# Fitting a minibinder to a stress-response A/B barrel protein

A protein surface that mixes oily side chains with amides and charges poses a chemical problem. Covering the nonpolar groups releases water favorably, but covering their polar neighbors costs hydrogen bonds that a binder may have to replace. The target here, a stress-response A/B barrel domain-containing protein from the PVC group of bacteria, presented such a surface to a 90-residue helical minibinder. Every structure and outcome described here was computed, and none was measured.

Target sequence: MNAKSTALAGLACLLTGCTTMRNSTTTEKPMIVHSVFFKLKHDKGSQAEAGFLAQAAELSGIPGVENFQTLKETSPKNNFDFGLSMEFADQAAYDGYNTHPDHVRFVQEVWLKEVVEFQEIDYVPIAD

Starting binder sequence: QSDELNESQEFQLELFEPLFVGLIELAIEQNGLDVKDKDNEEVREFKEKGMKIMEEAVPKFREKLLKSPEPLSPTQILSEAKKFFKKLSQ

Predicted complex (target, then binder):
Amino acid sequence: MNAKSTALAGLACLLTGCTTMRNSTTTEKPMIVHSVFFKLKHDKGSQAEAGFLAQAAELSGIPGVENFQTLKETSPKNNFDFGLSMEFADQAAYDGYNTHPDHVRFVQEVWLKEVVEFQEIDYVPIAD
Amino acid sequence: QSDELNESQEFQLELFEPLFVGLIELAIEQNGLDVKDKDNEEVREFKEKGMKIMEEAVPKFREKLLKSPEPLSPTQILSEAKKFFKKLSQ
Repeated sequence: MNAKSTALAGLACLLTGCTTMRNSTTTEKPMIVHSVFFKLKHDKGSQAEAGFLAQAAELSGIPGVENFQTLKETSPKNNFDFGLSMEFADQAAYDGYNTHPDHVRFVQEVWLKEVVEFQEIDYVPIAD
Repeated sequence: QSDELNESQEFQLELFEPLFVGLIELAIEQNGLDVKDKDNEEVREFKEKGMKIMEEAVPKFREKLLKSPEPLSPTQILSEAKKFFKKLSQ
């Protein structure tokens, strides 16, 4: 009668963590595109108009703002003169922008006084 | 339906008042008055009317936040404040 000793060789493999390596790095992040179209009370080409756009461009320094653009409308299809475009990696970044003191101050001190008409549209990419 | 605001809605409510105050001050300036002139009766009357309208508007704006599925941006909160402010500028 032969008694066999069975060695458990698999336990060391489990402890080395070779099973922790996975993963697709291709997971799409949600991205939010925030677009704002507006008309200013200022005369076209005025220094006040340029001053507004310069102050708006400072919003690009707020954490979480990506691909910030100040845009001039070239189409005669509406009453807006300019746009802002920016992107956020997720809702948390967008919420941080909306509550950031610099954004709030810009709305209170500049936007409130100088924008006469605007529209905001937010997008997410359509997944394949 | 809950009667409590979440953290985001609390911030939106807290922002409503300073934006409303900004509109009152803009209206004073647009009438050729100095916001800081404490002795001017027109300035005091503007502020008193504006603050009274804001006091009436706050609970209505709070109700809107509770019913809204999406948070309002600062510019959207400003648009809401402007609706109530029109009563002052008649």

In the starting model, binder helix 1 lay along a helical stretch of the target. Binder F11 met target T99, L15 met V104, L19 met Q108, and L23 and L26 shared L112, with L26 also reaching K113. From a binder loop, S73 hydrogen-bonded to E120 on a target strand. On binder helix 3, P74 sat against target N98, H103 and V107, T75 lay among V107, W111, F118 and E120, and L78 touched L112.

Each mutant was made from, and compared with, the best design so far, called the parent. The starting design was the first parent.

## L23Q

L23Q, in binder helix 1, was computed to be strongly unfavorable. The leucine had rested against target L112, and with glutamine the binder could not be placed reliably. Glutamine is similar in size but ends in a polar amide, probably a poor partner for a hydrocarbon side chain.

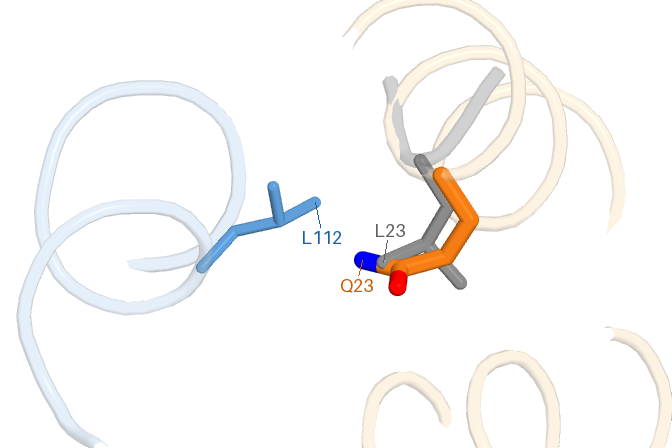
L23Q laid onto the parent's pose, with the old side chain in gray, the new one in orange and target L112 in blue. Throughout, dashed lines are the polar contacts of just the one model drawn; only those that persist from model to model count as bonds in the text.

## L15M and P74E

Together, L15M and P74E were computed to be highly unfavorable. Binder L15 had covered target V104, and P74 had nestled against N98, H103 and V107, but the mutant had no dependable binding mode. A charge near V107 or a more flexible chain over V104 could each have been responsible.

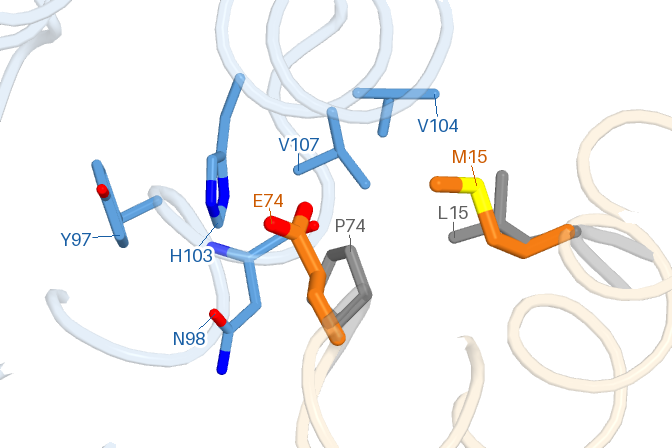
L15M and P74E laid onto the parent's pose, near target N98, H103, V104 and V107.

## L15P

The computed effect of L15P was also very unfavorable. No convincing complex remained to show what became of the contact with target V104. Proline lacks both leucine's reach and a backbone amide hydrogen, so it may have uncovered V104 while distorting binder helix 1.

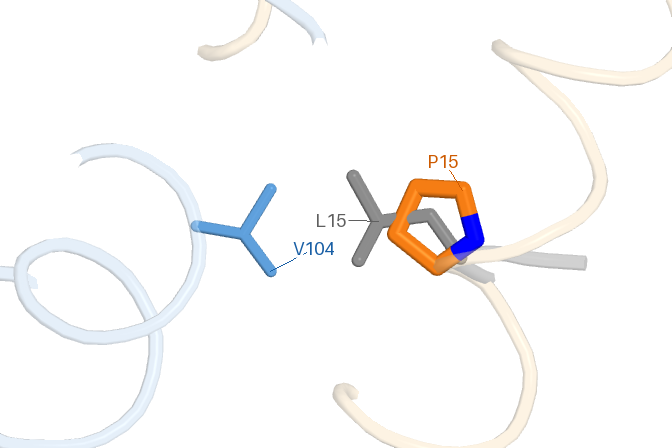
L15P beside target V104, superimposed on the parent's pose.

## P74N

P74N, made alone, was computed to be strongly unfavorable. Where proline had fitted against target N98, H103 and V107, asparagine left the binder's position uncertain. Proline is well suited to the start of a helix, and here its ring plausibly supplied both a rigid beginning for helix 3 and a compact nonpolar surface.

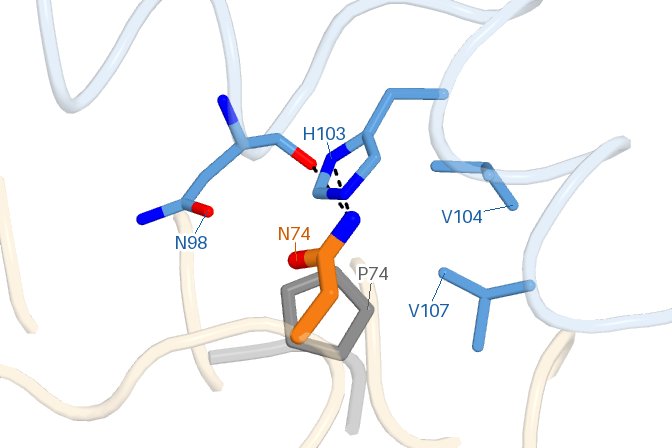
P74N with target N98, H103, V104 and V107.

## I53N

In binder helix 2, I53N produced a large unfavorable change in predicted binding. Neither residue made a lasting contact with the target, yet the interface shifted: binder L15 moved from target V104 to T99, and binder L78 picked up V107. The isoleucine may have supported the binder's own core, in which case a polar replacement could have disturbed the helices that did touch the target.

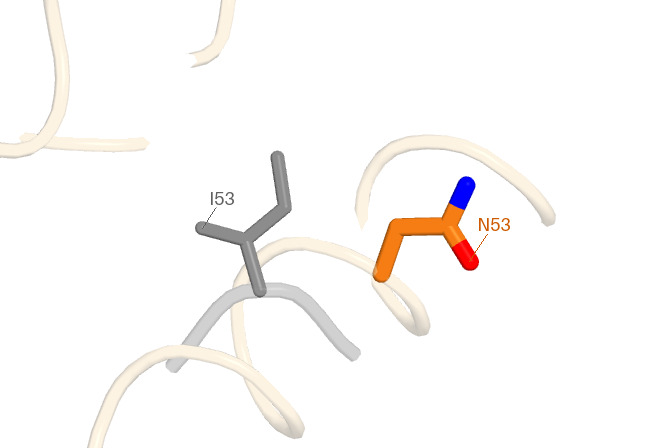
I53N, with the parent laid onto the mutant's pose and no target residue near enough to draw.

## S73Q and Q76H

The pair S73Q and Q76H was computed to be very unfavorable. Binder Q73 traded serine's hydrogen bond to target E120 for bonds to Y94 and N98, while lying against H34, Y94 and E120. Binder H76 leaned on target F118 and E120, where glutamine had only grazed E120. Elsewhere, the backbone of binder P18 bonded to target Q108, and binder L19 reached V107.

A richer set of contacts thus did not make a better design. The lost bond to E120 may have mattered, but neither mutation was tested alone.

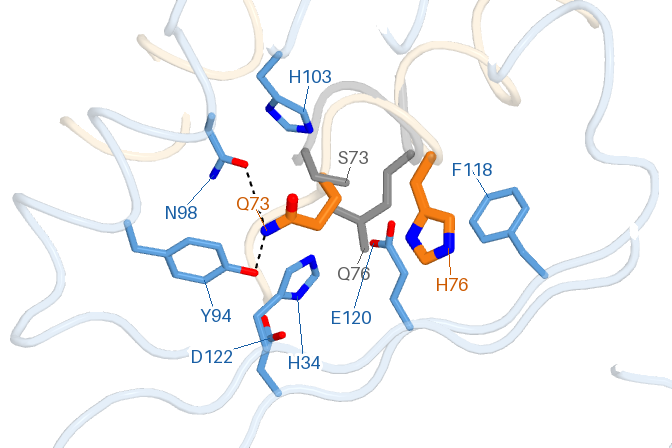
S73Q and Q76H among target residues including H34, Y94, N98, F118 and E120.

## L15V and P74Y

Combining L15V with P74Y was predicted to be highly unfavorable. One mutation shortened the side chain over target V104, and the other put a large aromatic ring where proline had met N98, H103 and V107. No trustworthy complex emerged, and this mutant could not separate the two effects.

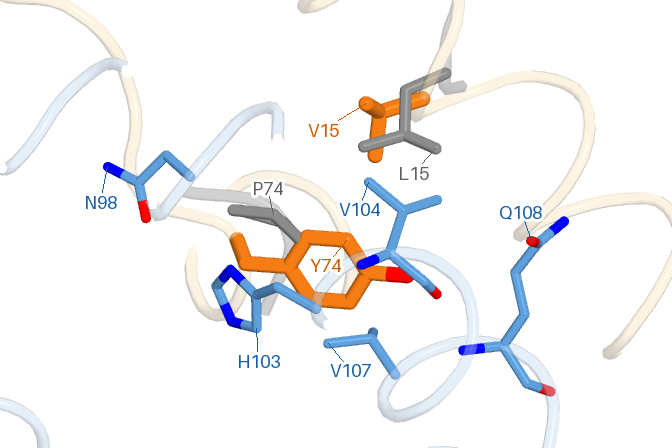
L15V and P74Y laid onto the parent's pose, with target N98, H103, V104, V107 and Q108.

## L78M

L78M, in binder helix 3, was computed to be strongly unfavorable. Leucine had touched target L112, and methionine left the binder without a well-defined placement. Both are hydrophobic, which suggested that leucine's branched shape mattered as well as its oiliness.

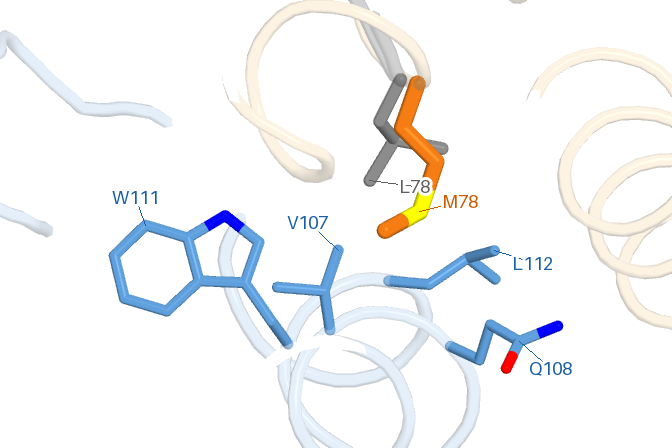
L78M superimposed on the parent's pose, near target V107, Q108, W111 and L112.

## G22M

For G22M, the computed outcome was very unfavorable. The glycine in binder helix 1 had only brushed target L112, whereas methionine met target G51 in a different binding arrangement. The absence of a side chain had probably let helix 1 approach closely, leaving no room for methionine in the original pose.

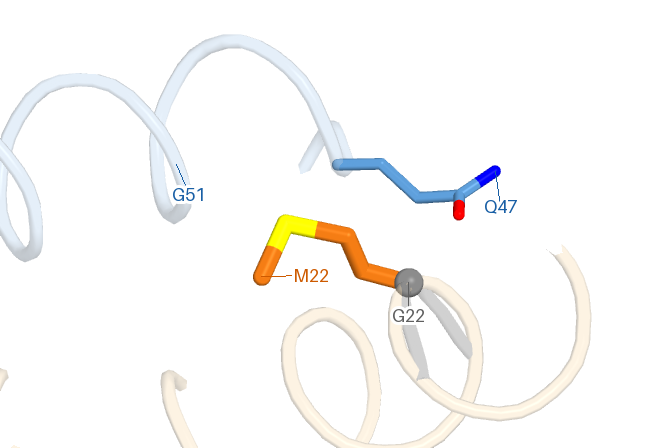
G22M with target Q47 and G51, the parent laid onto the mutant's pose.

## L15V

On its own, L15V was computed to be highly unfavorable. The binder again lacked a reliable placement, so this mutation did not need P74Y to do harm. Valine is shorter than leucine and less comfortable in a helix, and either trait could have undermined the contact with target V104. The starting design was still the parent.

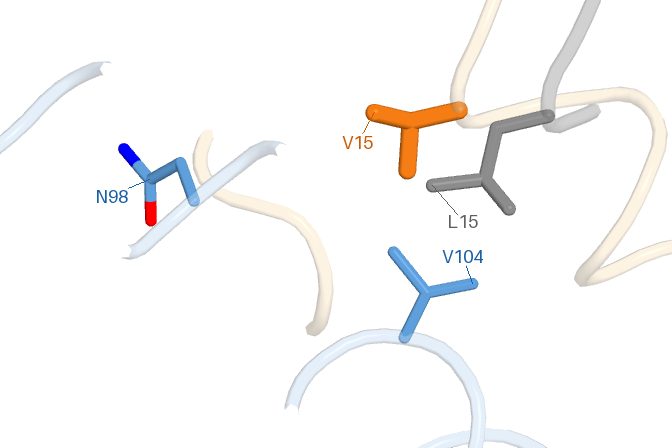
L15V with target N98 and V104.

## T75L

T75L, in binder helix 3, was computed to be strongly favorable. Threonine had touched target V107, W111 and F118 and hydrogen-bonded to E120. Leucine gave up that bond but stayed in contact with all of these residues, and it also reached V36 on a target strand.

The surroundings were mostly aliphatic and aromatic, so filling them more completely was probably worth more than the hydroxyl's bond. A hydrogen bond at an interface often yields little net gain, because both partners must first give up bonds to water. This mutant became the parent.

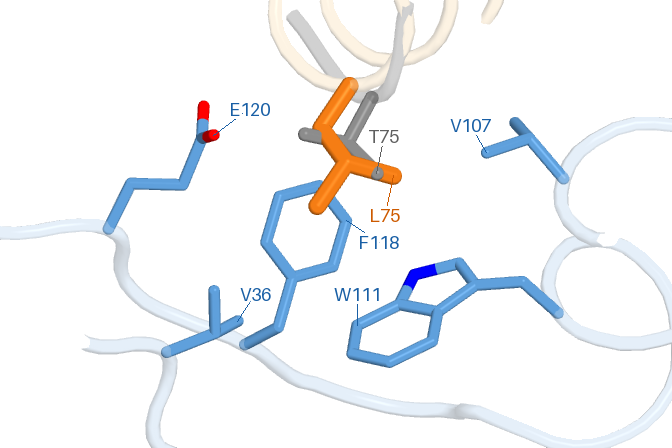
T75L among target V36, V107, W111, F118 and E120.

## L78V

Added to the new parent, L78V was computed to be unfavorable. Valine still touched target L112, but binder L26 lost its own contact with that residue. The shorter side chain may have loosened the leucine cluster around L112, so that a mutation in helix 3 was felt in helix 1.

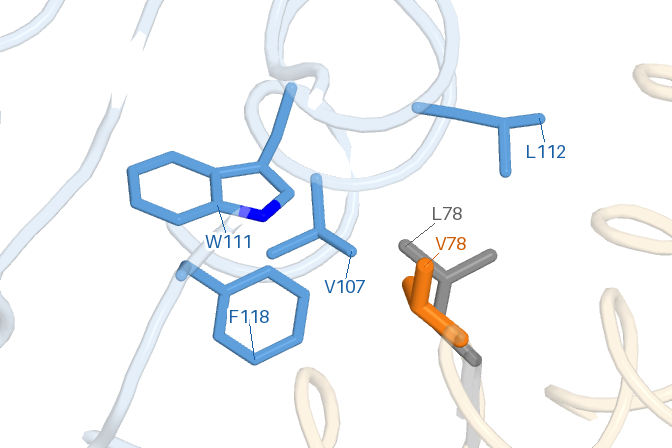
L78V with target V107, W111, L112 and F118.

## F11W and S73T

F11W with S73T gave a very unfavorable prediction. Binder F11 had lain against target T99, but tryptophan found no consistent partner. Binder T73 kept the hydrogen bond to target E120 and added contact with N98. The loss at position 11 was the more obvious suspect, although the pairing left this unproven.

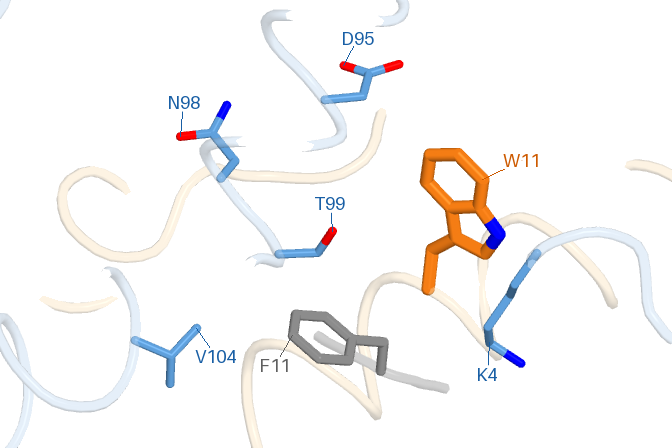
F11W with target K4, D95, N98, T99 and V104.

## P74Y

As a single mutation, P74Y was computed to be strongly unfavorable. Tyrosine kept proline's contacts with target H103 and V107, extended to V104 and Q108, and hydrogen-bonded to Q108 and, through its backbone, to N98. The backbone of binder L72 also bonded to target N98, and binder L78 reached F118.

However, binder L15 and L19, which both touched target Q108 in this parent, lost those contacts. The large ring appeared to gain its interactions at the expense of helix 1, while also sacrificing proline's rigidity.

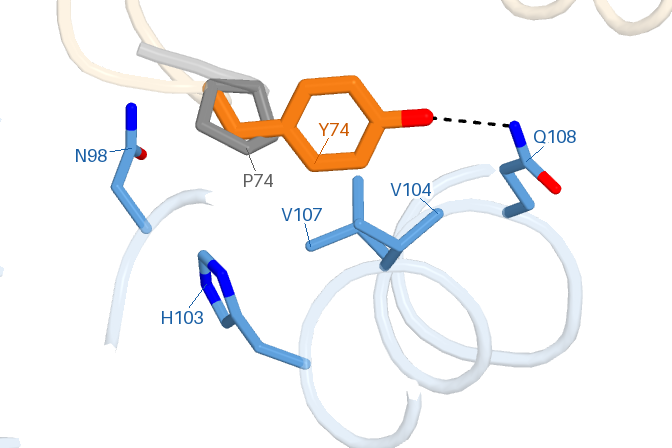
P74Y with target N98, H103, V104, V107 and Q108.

## L78Y

The computed effect of L78Y was highly unfavorable. Tyrosine retained target L112 and added W111 and F118, so the contacts alone did not explain the result. Crowding or a buried hydroxyl may have contributed. With methionine, valine and tyrosine all faring worse, the position seemed to call for leucine's particular size and shape.

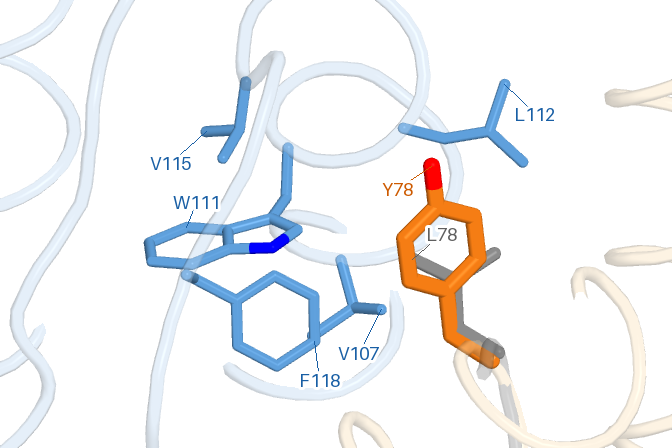
L78Y among target V107, W111, L112, V115 and F118.

## E14G and Q76R

E14G and Q76R together were computed to be favorable. Binder position 14 had no persistent target contact before or after, and R76, like the glutamine it replaced, only skimmed target E120. Binder L15 lost its contact with target Q108.

These contacts offered no clear explanation. Both mutations made the binder's net charge less negative, which might have eased its approach to the acidic E120, but neither could be credited alone. Both were carried forward with T75L in the new parent.

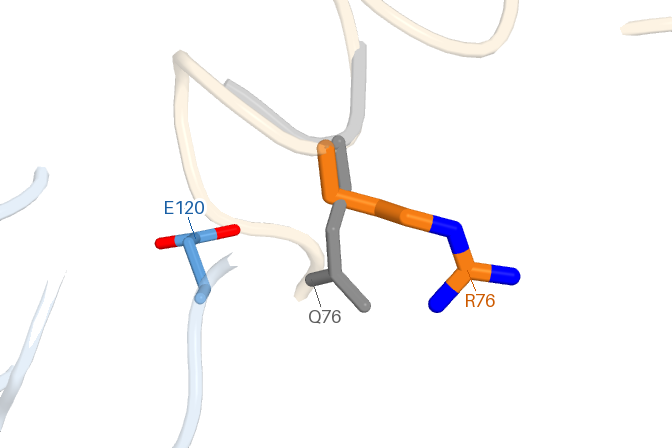
Q76R beside target E120.

## S73T and F84L

The combination of S73T and F84L was computed to be roughly neutral, and the parent was kept. Binder T73 again preserved the hydrogen bond to target E120 and touched N98, while position 84 in binder helix 3 had no regular target partner with either residue. This tolerance pointed further toward F11W as the cause of the earlier loss, though the parent and the accompanying mutation both differed.

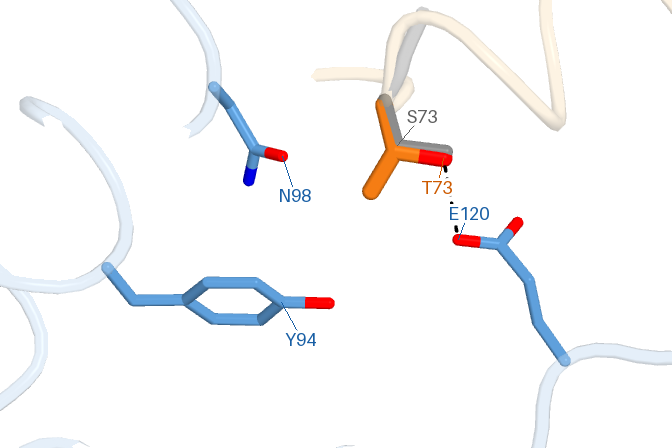
S73T with target Y94, N98 and E120.

## K87I

K87I left predicted binding essentially unchanged and was not retained. Neither lysine nor isoleucine at this helix 3 position engaged the target. Binder L26 lost its contact with target K113 at no evident cost, suggesting that this contact contributed little.

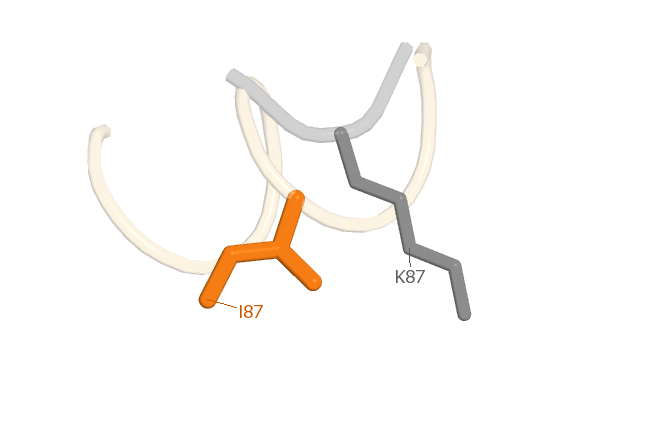
K87I, with no target residue close enough to draw.

## The resulting design and the target's preferences

The best design overall carried E14G, T75L and Q76R. It was computed to be far more favorable than the starting design, and its interface was predicted with confidence.

Final binder sequence: QSDELNESQEFQLGLFEPLFVGLIELAIEQNGLDVKDKDNEEVREFKEKGMKIMEEAVPKFREKLLKSPEPLSPLRILSEAKKFFKKLSQ

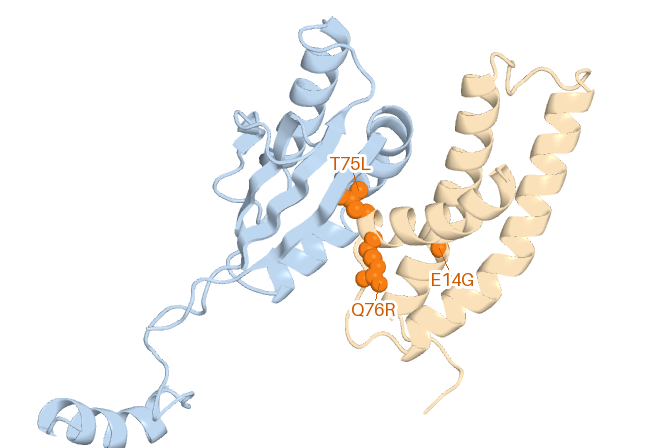
The whole final complex, with the target in pale blue, the binder in pale orange and the mutations E14G, T75L and Q76R as orange spheres.

The predictions favored a mostly nonpolar interface carried by binder helices 1 and 3. The clearest gain came from leucine at binder position 75, facing target V36, V107, W111 and F118. Beside it, the models preferred a compact, rigid proline at 74 against target N98, H103 and V107, and leucine at 78 against L112. A small hydroxyl residue at binder position 73, serine or probably threonine, maintained the hydrogen bond to target E120. Glycine at 14 and arginine at 76 were favored as a pair.

Along helix 1, the favored binder placed F11 against target T99 and V104, L15 against V104, L19 against Q108, and L23 and L26 around L112, with glycine at 22 apparently allowing a close approach. Binder L19 and L26 were never varied, so their preferences remained untested.

The predictions argued against polar replacements for binder L23 or I53, bulk at position 22, and the substitutions tried for L15, P74 and L78, even seemingly conservative ones. They favored side chains that fitted the available space, and larger residues that added contacts were often computed to be worse.